# Exploring an antibody's interface with ClpS

The target is the ATP-dependent Clp protease adapter protein ClpS from Actinomycetota.

Target sequence: MLERKTDEAIDKPWVTVVWDDPVNLMSYVTFVLRKLFGYSTDKAKELMMQVHTEGKAVVSTGDRDKVEGDVRKLHAAGLWATMQRDS

Starting antibody Fv, with each chain numbered sequentially: VH: EVQLVESGGGLVQPGGSLRLSCAASGYTITDRPLHWVRQAPGKGLEWVGMIVPLVDFTRFNPNFKDRFTISADTSKNTAYLQMNSLRAEDTAVYYCATQDVPTQSLDYWGQGTLVTVSS VL: DIQMTQSPSSLSASVGDRVTITCKSSQSLLNKKNGLIALAWYQQKPGKAPKLLIYWASSLQSGVPSRFSGSGSGTDFTLTISSLQPEDFATYYCQQSWSMRYTFGQGTKVEIK

The two are predicted to dock like this:
Amino acid sequence: MLERKTDEAIDKPWVTVVWDDPVNLMSYVTFVLRKLFGYSTDKAKELMMQVHTEGKAVVSTGDRDKVEGDVRKLHAAGLWATMQRDS
Amino acid sequence: EVQLVESGGGLVQPGGSLRLSCAASGYTITDRPLHWVRQAPGKGLEWVGMIVPLVDFTRFNPNFKDRFTISADTSKNTAYLQMNSLRAEDTAVYYCATQDVPTQSLDYWGQGTLVTVSS
Amino acid sequence: DIQMTQSPSSLSASVGDRVTITCKSSQSLLNKKNGLIALAWYQQKPGKAPKLLIYWASSLQSGVPSRFSGSGSGTDFTLTISSLQPEDFATYYCQQSWSMRYTFGQGTKVEIK
Repeated sequence: MLERKTDEAIDKPWVTVVWDDPVNLMSYVTFVLRKLFGYSTDKAKELMMQVHTEGKAVVSTGDRDKVEGDVRKLHAAGLWATMQRDS
Repeated sequence: EVQLVESGGGLVQPGGSLRLSCAASGYTITDRPLHWVRQAPGKGLEWVGMIVPLVDFTRFNPNFKDRFTISADTSKNTAYLQMNSLRAEDTAVYYCATQDVPTQSLDYWGQGTLVTVSS
Repeated sequence: DIQMTQSPSSLSASVGDRVTITCKSSQSLLNKKNGLIALAWYQQKPGKAPKLLIYWASSLQSGVPSRFSGSGSGTDFTLTISSLQPEDFATYYCQQSWSMRYTFGQGTKVEIK
């Protein structure tokens, strides 16, 4: 019998994580977040600063298909990104 | 499978202009950054610039940015290198290549198109 | 710009030889946050486009024979061919991807002796 943990994992949304990357300037990261996700300048800078200072930031959430698409868009823009369950 | 085919090379006089095309198949050009790299006869590889078609972002080798522009037409799945004010030293084979973002390397290359700048 | 300097510029070798090519960058290519090294190696045969061999200094691209290996740290990098084969006679380039303005080494031509 599977644990309740499995049921909780099925119900939780996925998140898109952008990682700090040696090749990308902070201003480019801000631009991409605004362009792809429609963030305000202030919010995009906040997320960019989190990537820079903490090494990563959650930039979107949703079901698996949405987050897979978001990861593909970030990769298409040249940013390192992964997806994971929001636990 | 990913394929890139360059075209539009040829003989042009100094001061002239030429537009190169990079037709992509096997993937959609908005999925990956695309780069132009050139090679003068008997010489090494020189990075020209790149485009991120999804967000219409470009970056150039400073030696070319005032004379060259890079664009893409997503409806034709094609990238372009516009070269203006051509000089003899611009004579080269011009390649387009895709960037593999997880590795930051150029994994698929076209076969190149020759540009000859001569009076 | 990050300058990439290869040595030697050319070498002659026989089938079966161990061949070593070096590449030096004008600044460190190591990302201390993730441990990745922004360096790639390419092979180019006459009249052909370059082919990716090695990425992140030491990771072998899919489909590339295991006789190719890369190593190095920081600013000093090596491509090694453990037992040279006839199809390995080509020119080899290192390339940095540390900045979004990629640069290549000047190339090392490997010729049959």

All structures and outcomes described here are computational predictions, and none has been checked by experiment.

## The first and second heavy-chain loops

What happens with proline in place of heavy-chain Asp31?

The mutation is predicted to diminish binding. Asp31, in CDR-H1, only grazes target Ala76, and the variant cannot be placed reliably on the target. So faint a contact explains little, though proline may restrict the loop's backbone unfavorably. The starting sequence remains the working design.

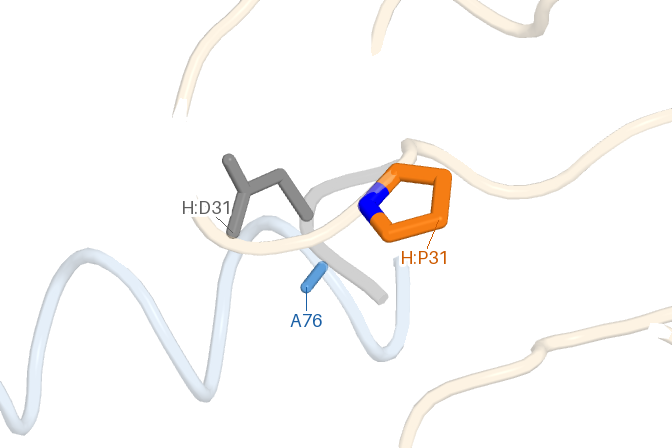
Proline in place of heavy-chain Asp31 near target Ala76, with the old side chain gray, the new one orange and the target's residues blue. The close-ups each come from a single predicted structure, whose polar contacts are dashed; some don't hold up in repeat predictions, and the text doesn't count them.

How does glycine in place of heavy-chain Leu54 fare?

It is expected to reduce affinity sharply. This CDR-H2 leucine rests against target Leu36, Lys73 and Ala76, a patch whose nonpolar groups suit a branched hydrocarbon. The variant's binding geometry is uncertain, but glycine has no side chain to cover that patch and may also loosen the loop. Leucine stays.

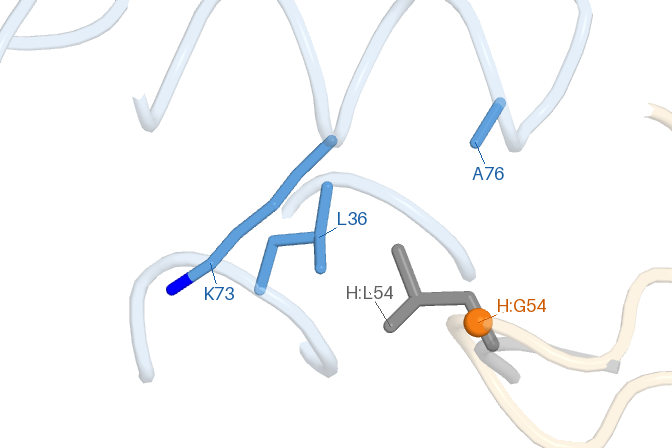
Glycine in place of heavy-chain Leu54, with target Leu36, Lys73 and Ala76.

## Around target Pro22 and Ala76

What about leucine in place of both light-chain Ile37 and light-chain Trp98?

The pair is predicted to be harmful and is dropped. Ile37, in CDR-L1, has no lasting contact with the target, whereas Trp98, in CDR-L3, lies against target Pro22. Aromatic rings often pair well with proline, so losing the tryptophan is a plausible cause. However, the variant yields no dependable model, and neither mutation is tried alone.

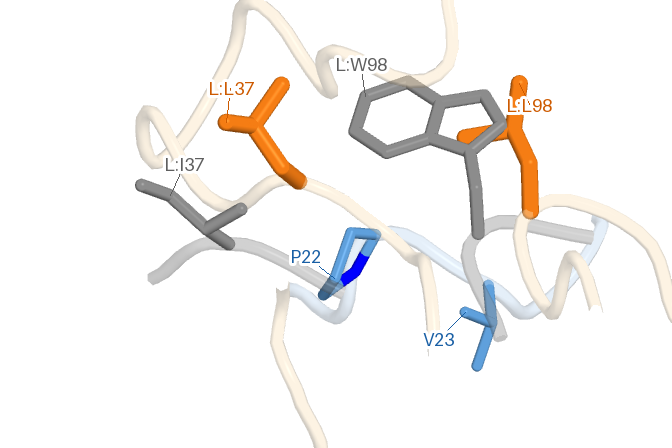
Leucine in place of light-chain Ile37 and Trp98, with target Pro22 and Val23.

What does tyrosine in place of heavy-chain Arg32 do?

It is predicted to diminish binding, so arginine is retained. This CDR-H1 residue merely brushes target Ala76, and where the tyrosine variant sits is unclear. The contacts do not account for the result.

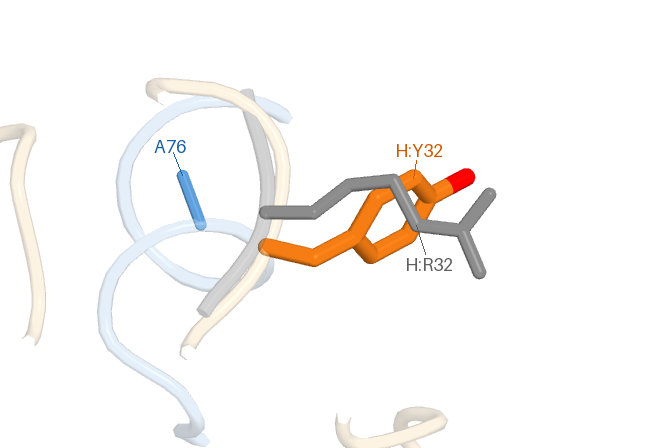
Tyrosine in place of heavy-chain Arg32, with target Ala76.

What follows from asparagine in place of heavy-chain Asp31 together with aspartate in place of heavy-chain Pro33?

This combination is predicted to be very harmful and is set aside. Asp31 lightly touches target Ala76, while Pro33 skims target His75, Ala76 and Gly78. No trustworthy arrangement emerges for the variant. Aspartate might bring charge too near a largely nonpolar surface, or the loop might need proline's rigidity, but the asparagine could also contribute.

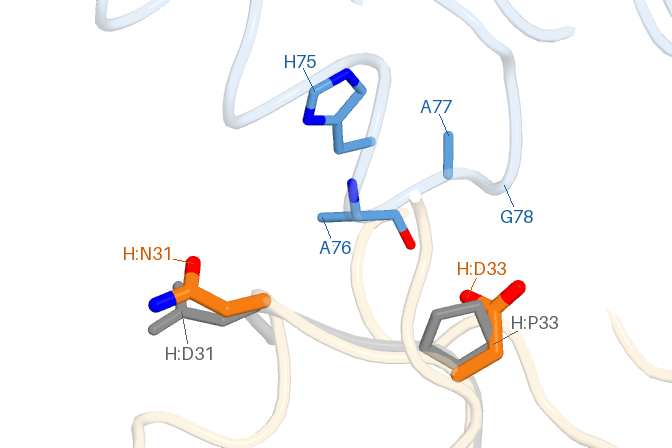
Asparagine in place of heavy-chain Asp31 and aspartate in place of heavy-chain Pro33, overlaid on the earlier design's pose, with target His75, Ala76, Ala77 and Gly78.

## Heavy-chain contacts with target Val23 and Leu36

How does the design respond to glutamate in place of heavy-chain Gln104?

The change is expected to reduce affinity and is not kept. Gln104, in CDR-H3, leans on target Val23, while the glutamate's contacts cannot be assigned. The two side chains are nearly the same shape, which points toward charge as the cause. A carboxylate may be poorly suited beside a valine and near the target's acidic Asp21.

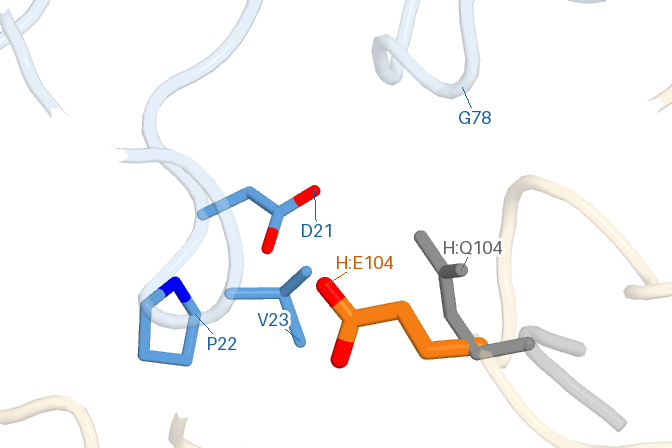
Glutamate in place of heavy-chain Gln104, with target Asp21, Pro22, Val23 and Gly78.

What is the effect of leucine in place of heavy-chain Pro33 plus proline in place of heavy-chain Leu54?

Together they are predicted to diminish binding greatly. Originally, Pro33 skims the target around Ala76, and Leu54 covers target Leu36, Lys73 and Ala76. The variant has no well-defined placement. Losing Leu54 may be costly, as the glycine variant suggests, but Pro33 is also replaced in another very unfavorable pair, so the blame cannot be divided. Both original residues stay.

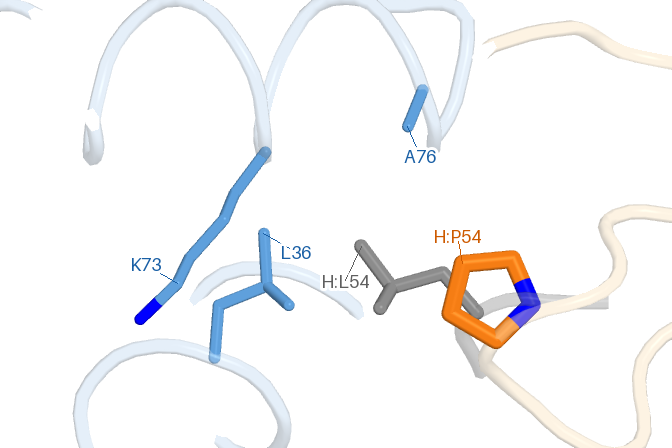
Proline in place of heavy-chain Leu54, overlaid on the earlier design's pose, with target Leu36, Lys73 and Ala76.

## The light chain at target Asp20

What happens with threonine in place of light-chain Lys33?

Threonine is predicted to be harmful. The CDR-L1 lysine lies against target Asp20, forms a salt bridge with it and hydrogen-bonds to the backbone of target His52. The variant cannot be positioned with confidence, but a short, neutral side chain cannot make that salt bridge and probably lacks the reach for the hydrogen bond.

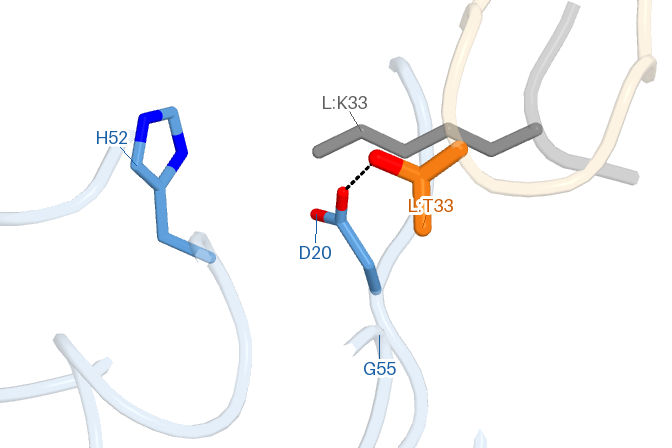
Threonine in place of light-chain Lys33, with target Asp20, His52 and Gly55.

And with aspartate in place of light-chain Lys33?

This is expected to reduce affinity severely. Again the new contacts are unknown. Besides giving up lysine's interactions, aspartate would set a negative charge near target Asp20, and repulsion could explain why the penalty exceeds threonine's. The working design is still the starting sequence.

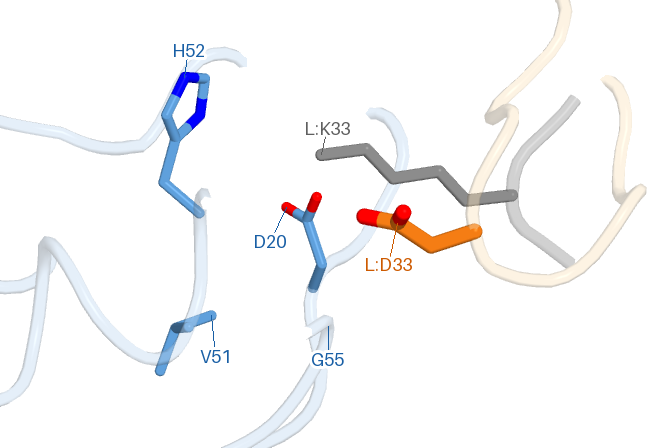
Aspartate in place of light-chain Lys33, with target Asp20, Val51, His52 and Gly55.

## The target loops at Gly78 and Asp20

What does phenylalanine in place of heavy-chain Gln99 do?

It is predicted to boost binding and enters the working design. The CDR-H3 glutamine has no consistent target contact, and phenylalanine only just reaches target Gly78. Elsewhere, heavy-chain Val101 gains contact with target Trp80, while light-chain Asn31 stops resting on target Pro22. The benefit may be indirect, with the ring helping to position CDR-H3.

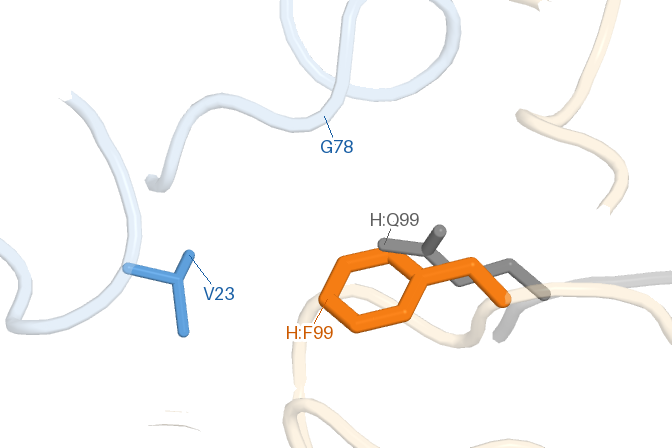
Phenylalanine in place of heavy-chain Gln99, with target Val23 and Gly78.

How does serine in place of light-chain Lys33 compare with this working design?

Serine is predicted to diminish binding, so lysine remains. The salt bridge to target Asp20 and the hydrogen bond to the backbone of target His52 give way to glancing contacts with target Asp20 and Gly55. Light-chain Asn31 picks up a hydrogen bond to the backbone of target Asp20, apparently too little to compensate.

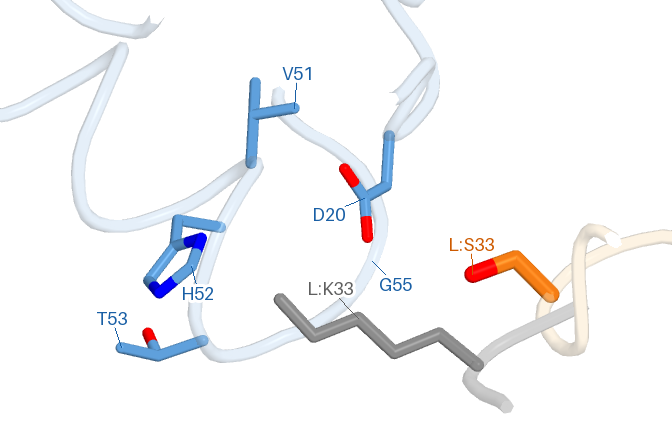
Serine in place of light-chain Lys33, with target Asp20, Val51, His52, Thr53 and Gly55.

## The third loop of each chain

What comes of alanine in place of light-chain Ser97 along with tyrosine in place of light-chain Trp98?

The pair is expected to enhance affinity, and both mutations are carried forward. Ser97 only brushes target Pro22 and Val23, whereas alanine settles against the valine, a good nonpolar match. Tyr98 touches those two residues lightly, giving up tryptophan's packing on Pro22 and its backbone hydrogen bond with Val23.

Light-chain Ser99 now makes a backbone-to-backbone hydrogen bond with target Val23 instead. Light-chain Tyr102 also meets that valine, and light-chain Leu36 meets target Pro22. CDR-L3 seems to fit more closely around the valine, though neither mutation can be credited alone.

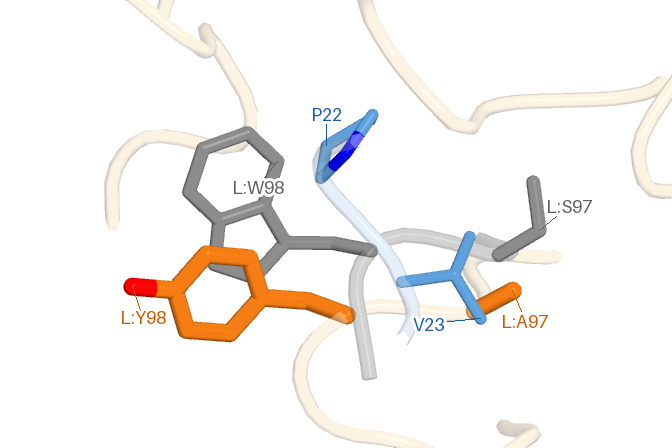
Alanine in place of light-chain Ser97 and tyrosine in place of light-chain Trp98, with target Pro22 and Val23.

What about tyrosine in place of heavy-chain Pro102?

This mutation is predicted to be helpful and joins the working design. Proline makes no steady contact, and tyrosine only grazes target Trp80, but its CDR-H3 neighbors gain more. Heavy-chain Val101 now presses on target Leu79 and hydrogen-bonds through its own backbone to target Trp80, which heavy-chain Gln104 also contacts. Light-chain Asn31 loses a hydrogen bond to target Asp20. Removing proline's constraint may let CDR-H3 follow the target's surface more closely.

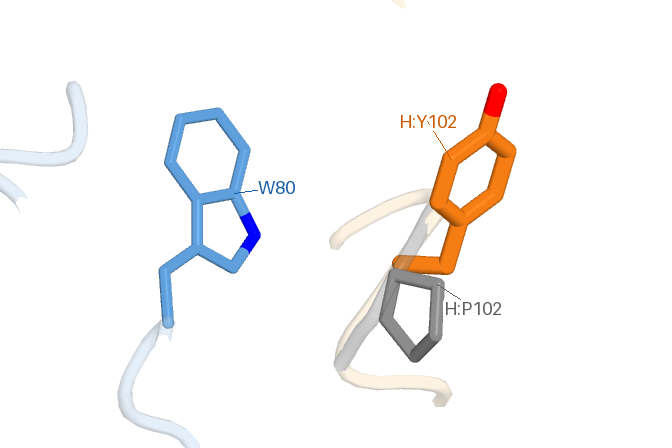
Tyrosine in place of heavy-chain Pro102, with target Trp80.

## The first light-chain loop

What is the effect of arginine in place of light-chain Lys33?

Arginine is predicted to be harmless, with no clear gain, and is not adopted. In this working design, lysine only skims target Asp20, His52, Thr53 and Glu54. Arginine forms a salt bridge with Asp20, lies against His52 and hydrogen-bonds to it, including to its backbone. These extra contacts do not explain the unchanged outcome, but all the variants here fit a preference for a long, positive side chain.

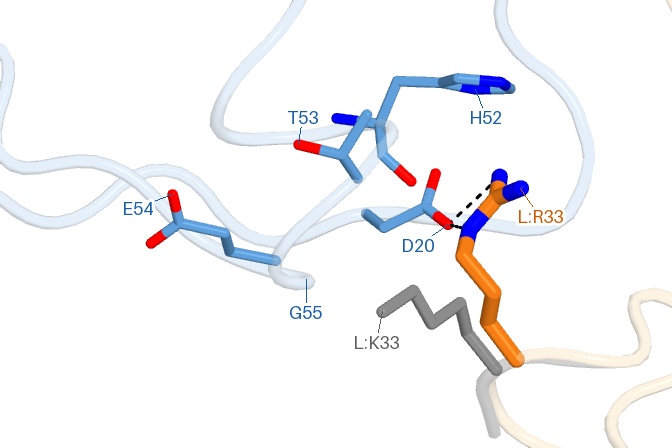
Arginine in place of light-chain Lys33, with target Asp20, His52, Thr53, Glu54 and Gly55.

How does tryptophan in place of light-chain Ala38 fare?

It is expected to reduce affinity, and alanine is kept. Both side chains sit against target Pro22. With tryptophan, light-chain Asn31 gains a hydrogen bond to target Asp20, but heavy-chain Val101 loses its hydrogen bond to target Trp80, and heavy-chain Gln104 loses its packing against target Val23 and Trp80. The bulky ring may crowd CDR-H3 out of position.

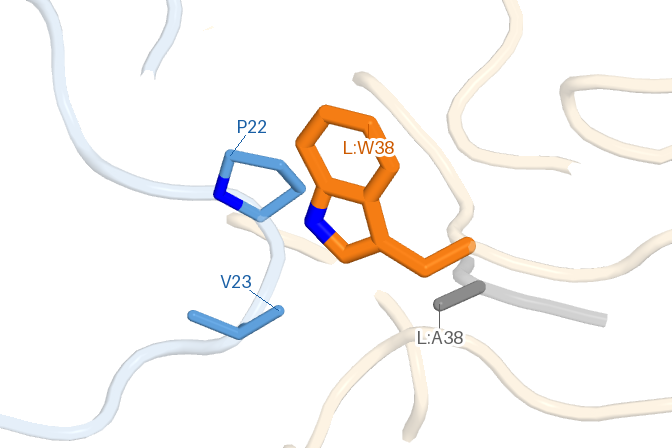
Tryptophan in place of light-chain Ala38, with target Pro22 and Val23.

What does phenylalanine in place of light-chain Leu36 do?

It is predicted to leave binding about the same, so leucine stays. Leucine rests against target Trp80, and phenylalanine keeps that contact while adding target Pro22. Either hydrophobic side chain appears sufficient here.

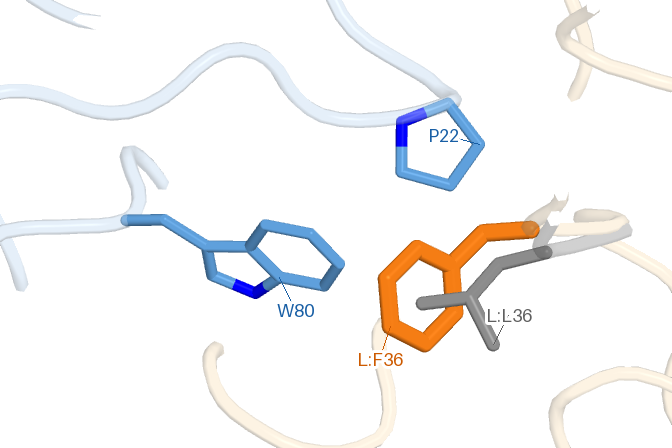
Phenylalanine in place of light-chain Leu36, with target Pro22 and Trp80.

## The whole interface

The best design has phenylalanine in place of heavy-chain Gln99, tyrosine in place of heavy-chain Pro102, alanine in place of light-chain Ser97 and tyrosine in place of light-chain Trp98. Together these are predicted to boost binding greatly over the start, and the interface is modelled with confidence.

Its sequence is: VH: EVQLVESGGGLVQPGGSLRLSCAASGYTITDRPLHWVRQAPGKGLEWVGMIVPLVDFTRFNPNFKDRFTISADTSKNTAYLQMNSLRAEDTAVYYCATFDVYTQSLDYWGQGTLVTVSS VL: DIQMTQSPSSLSASVGDRVTITCKSSQSLLNKKNGLIALAWYQQKPGKAPKLLIYWASSLQSGVPSRFSGSGSGTDFTLTISSLQPEDFATYYCQQAYSMRYTFGQGTKVEIK

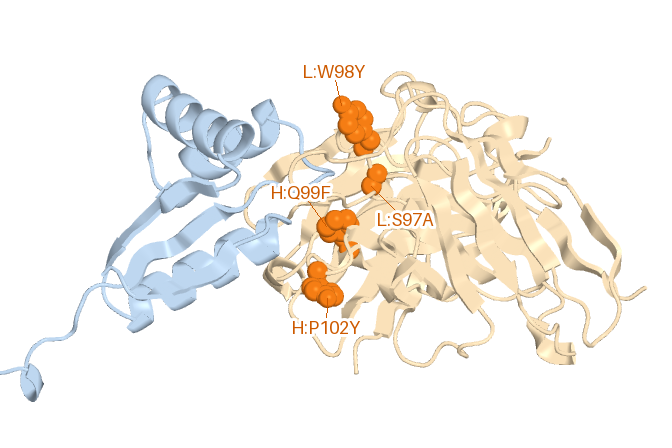
The whole final complex, with the target pale blue, the antibody pale orange and the side chains that differ from the start shown as orange spheres.

On the target's helices, the predictions favor hydrophobic coverage by CDR-H2. Heavy-chain Val52, Leu54, Val55 and Phe57 together cover target Tyr28, Phe31, Lys35, Leu36, Lys73 and Ala77. Only Leu54 is varied among these, and both variants lacking it fare much worse.

Around target Gly78 to Trp80, they favor a CDR-H3 that brings heavy-chain Val101 and a neutral Gln104 close. Aromatic residues at heavy-chain positions 99 and 102 seem to help mainly by arranging their neighbors. Light-chain Leu36 and Trp56 add nonpolar contact with target Trp80.

Along target Pro22 to Leu25, they favor small side chains at light-chain positions 38 and 97, the latter alongside Tyr98. Light-chain Ser99 and Met100 supply backbone hydrogen bonds to target Val23. Near target Asp20, lysine or arginine is preferred at light-chain position 33.

The predictions argue against short or acidic residues at that position, negative charge at heavy-chain position 104 and great bulk at light-chain position 38. They also favor keeping heavy-chain Asp31, Arg32 and Pro33, since every variant that alters this stretch is expected to reduce affinity despite its light contact with the target.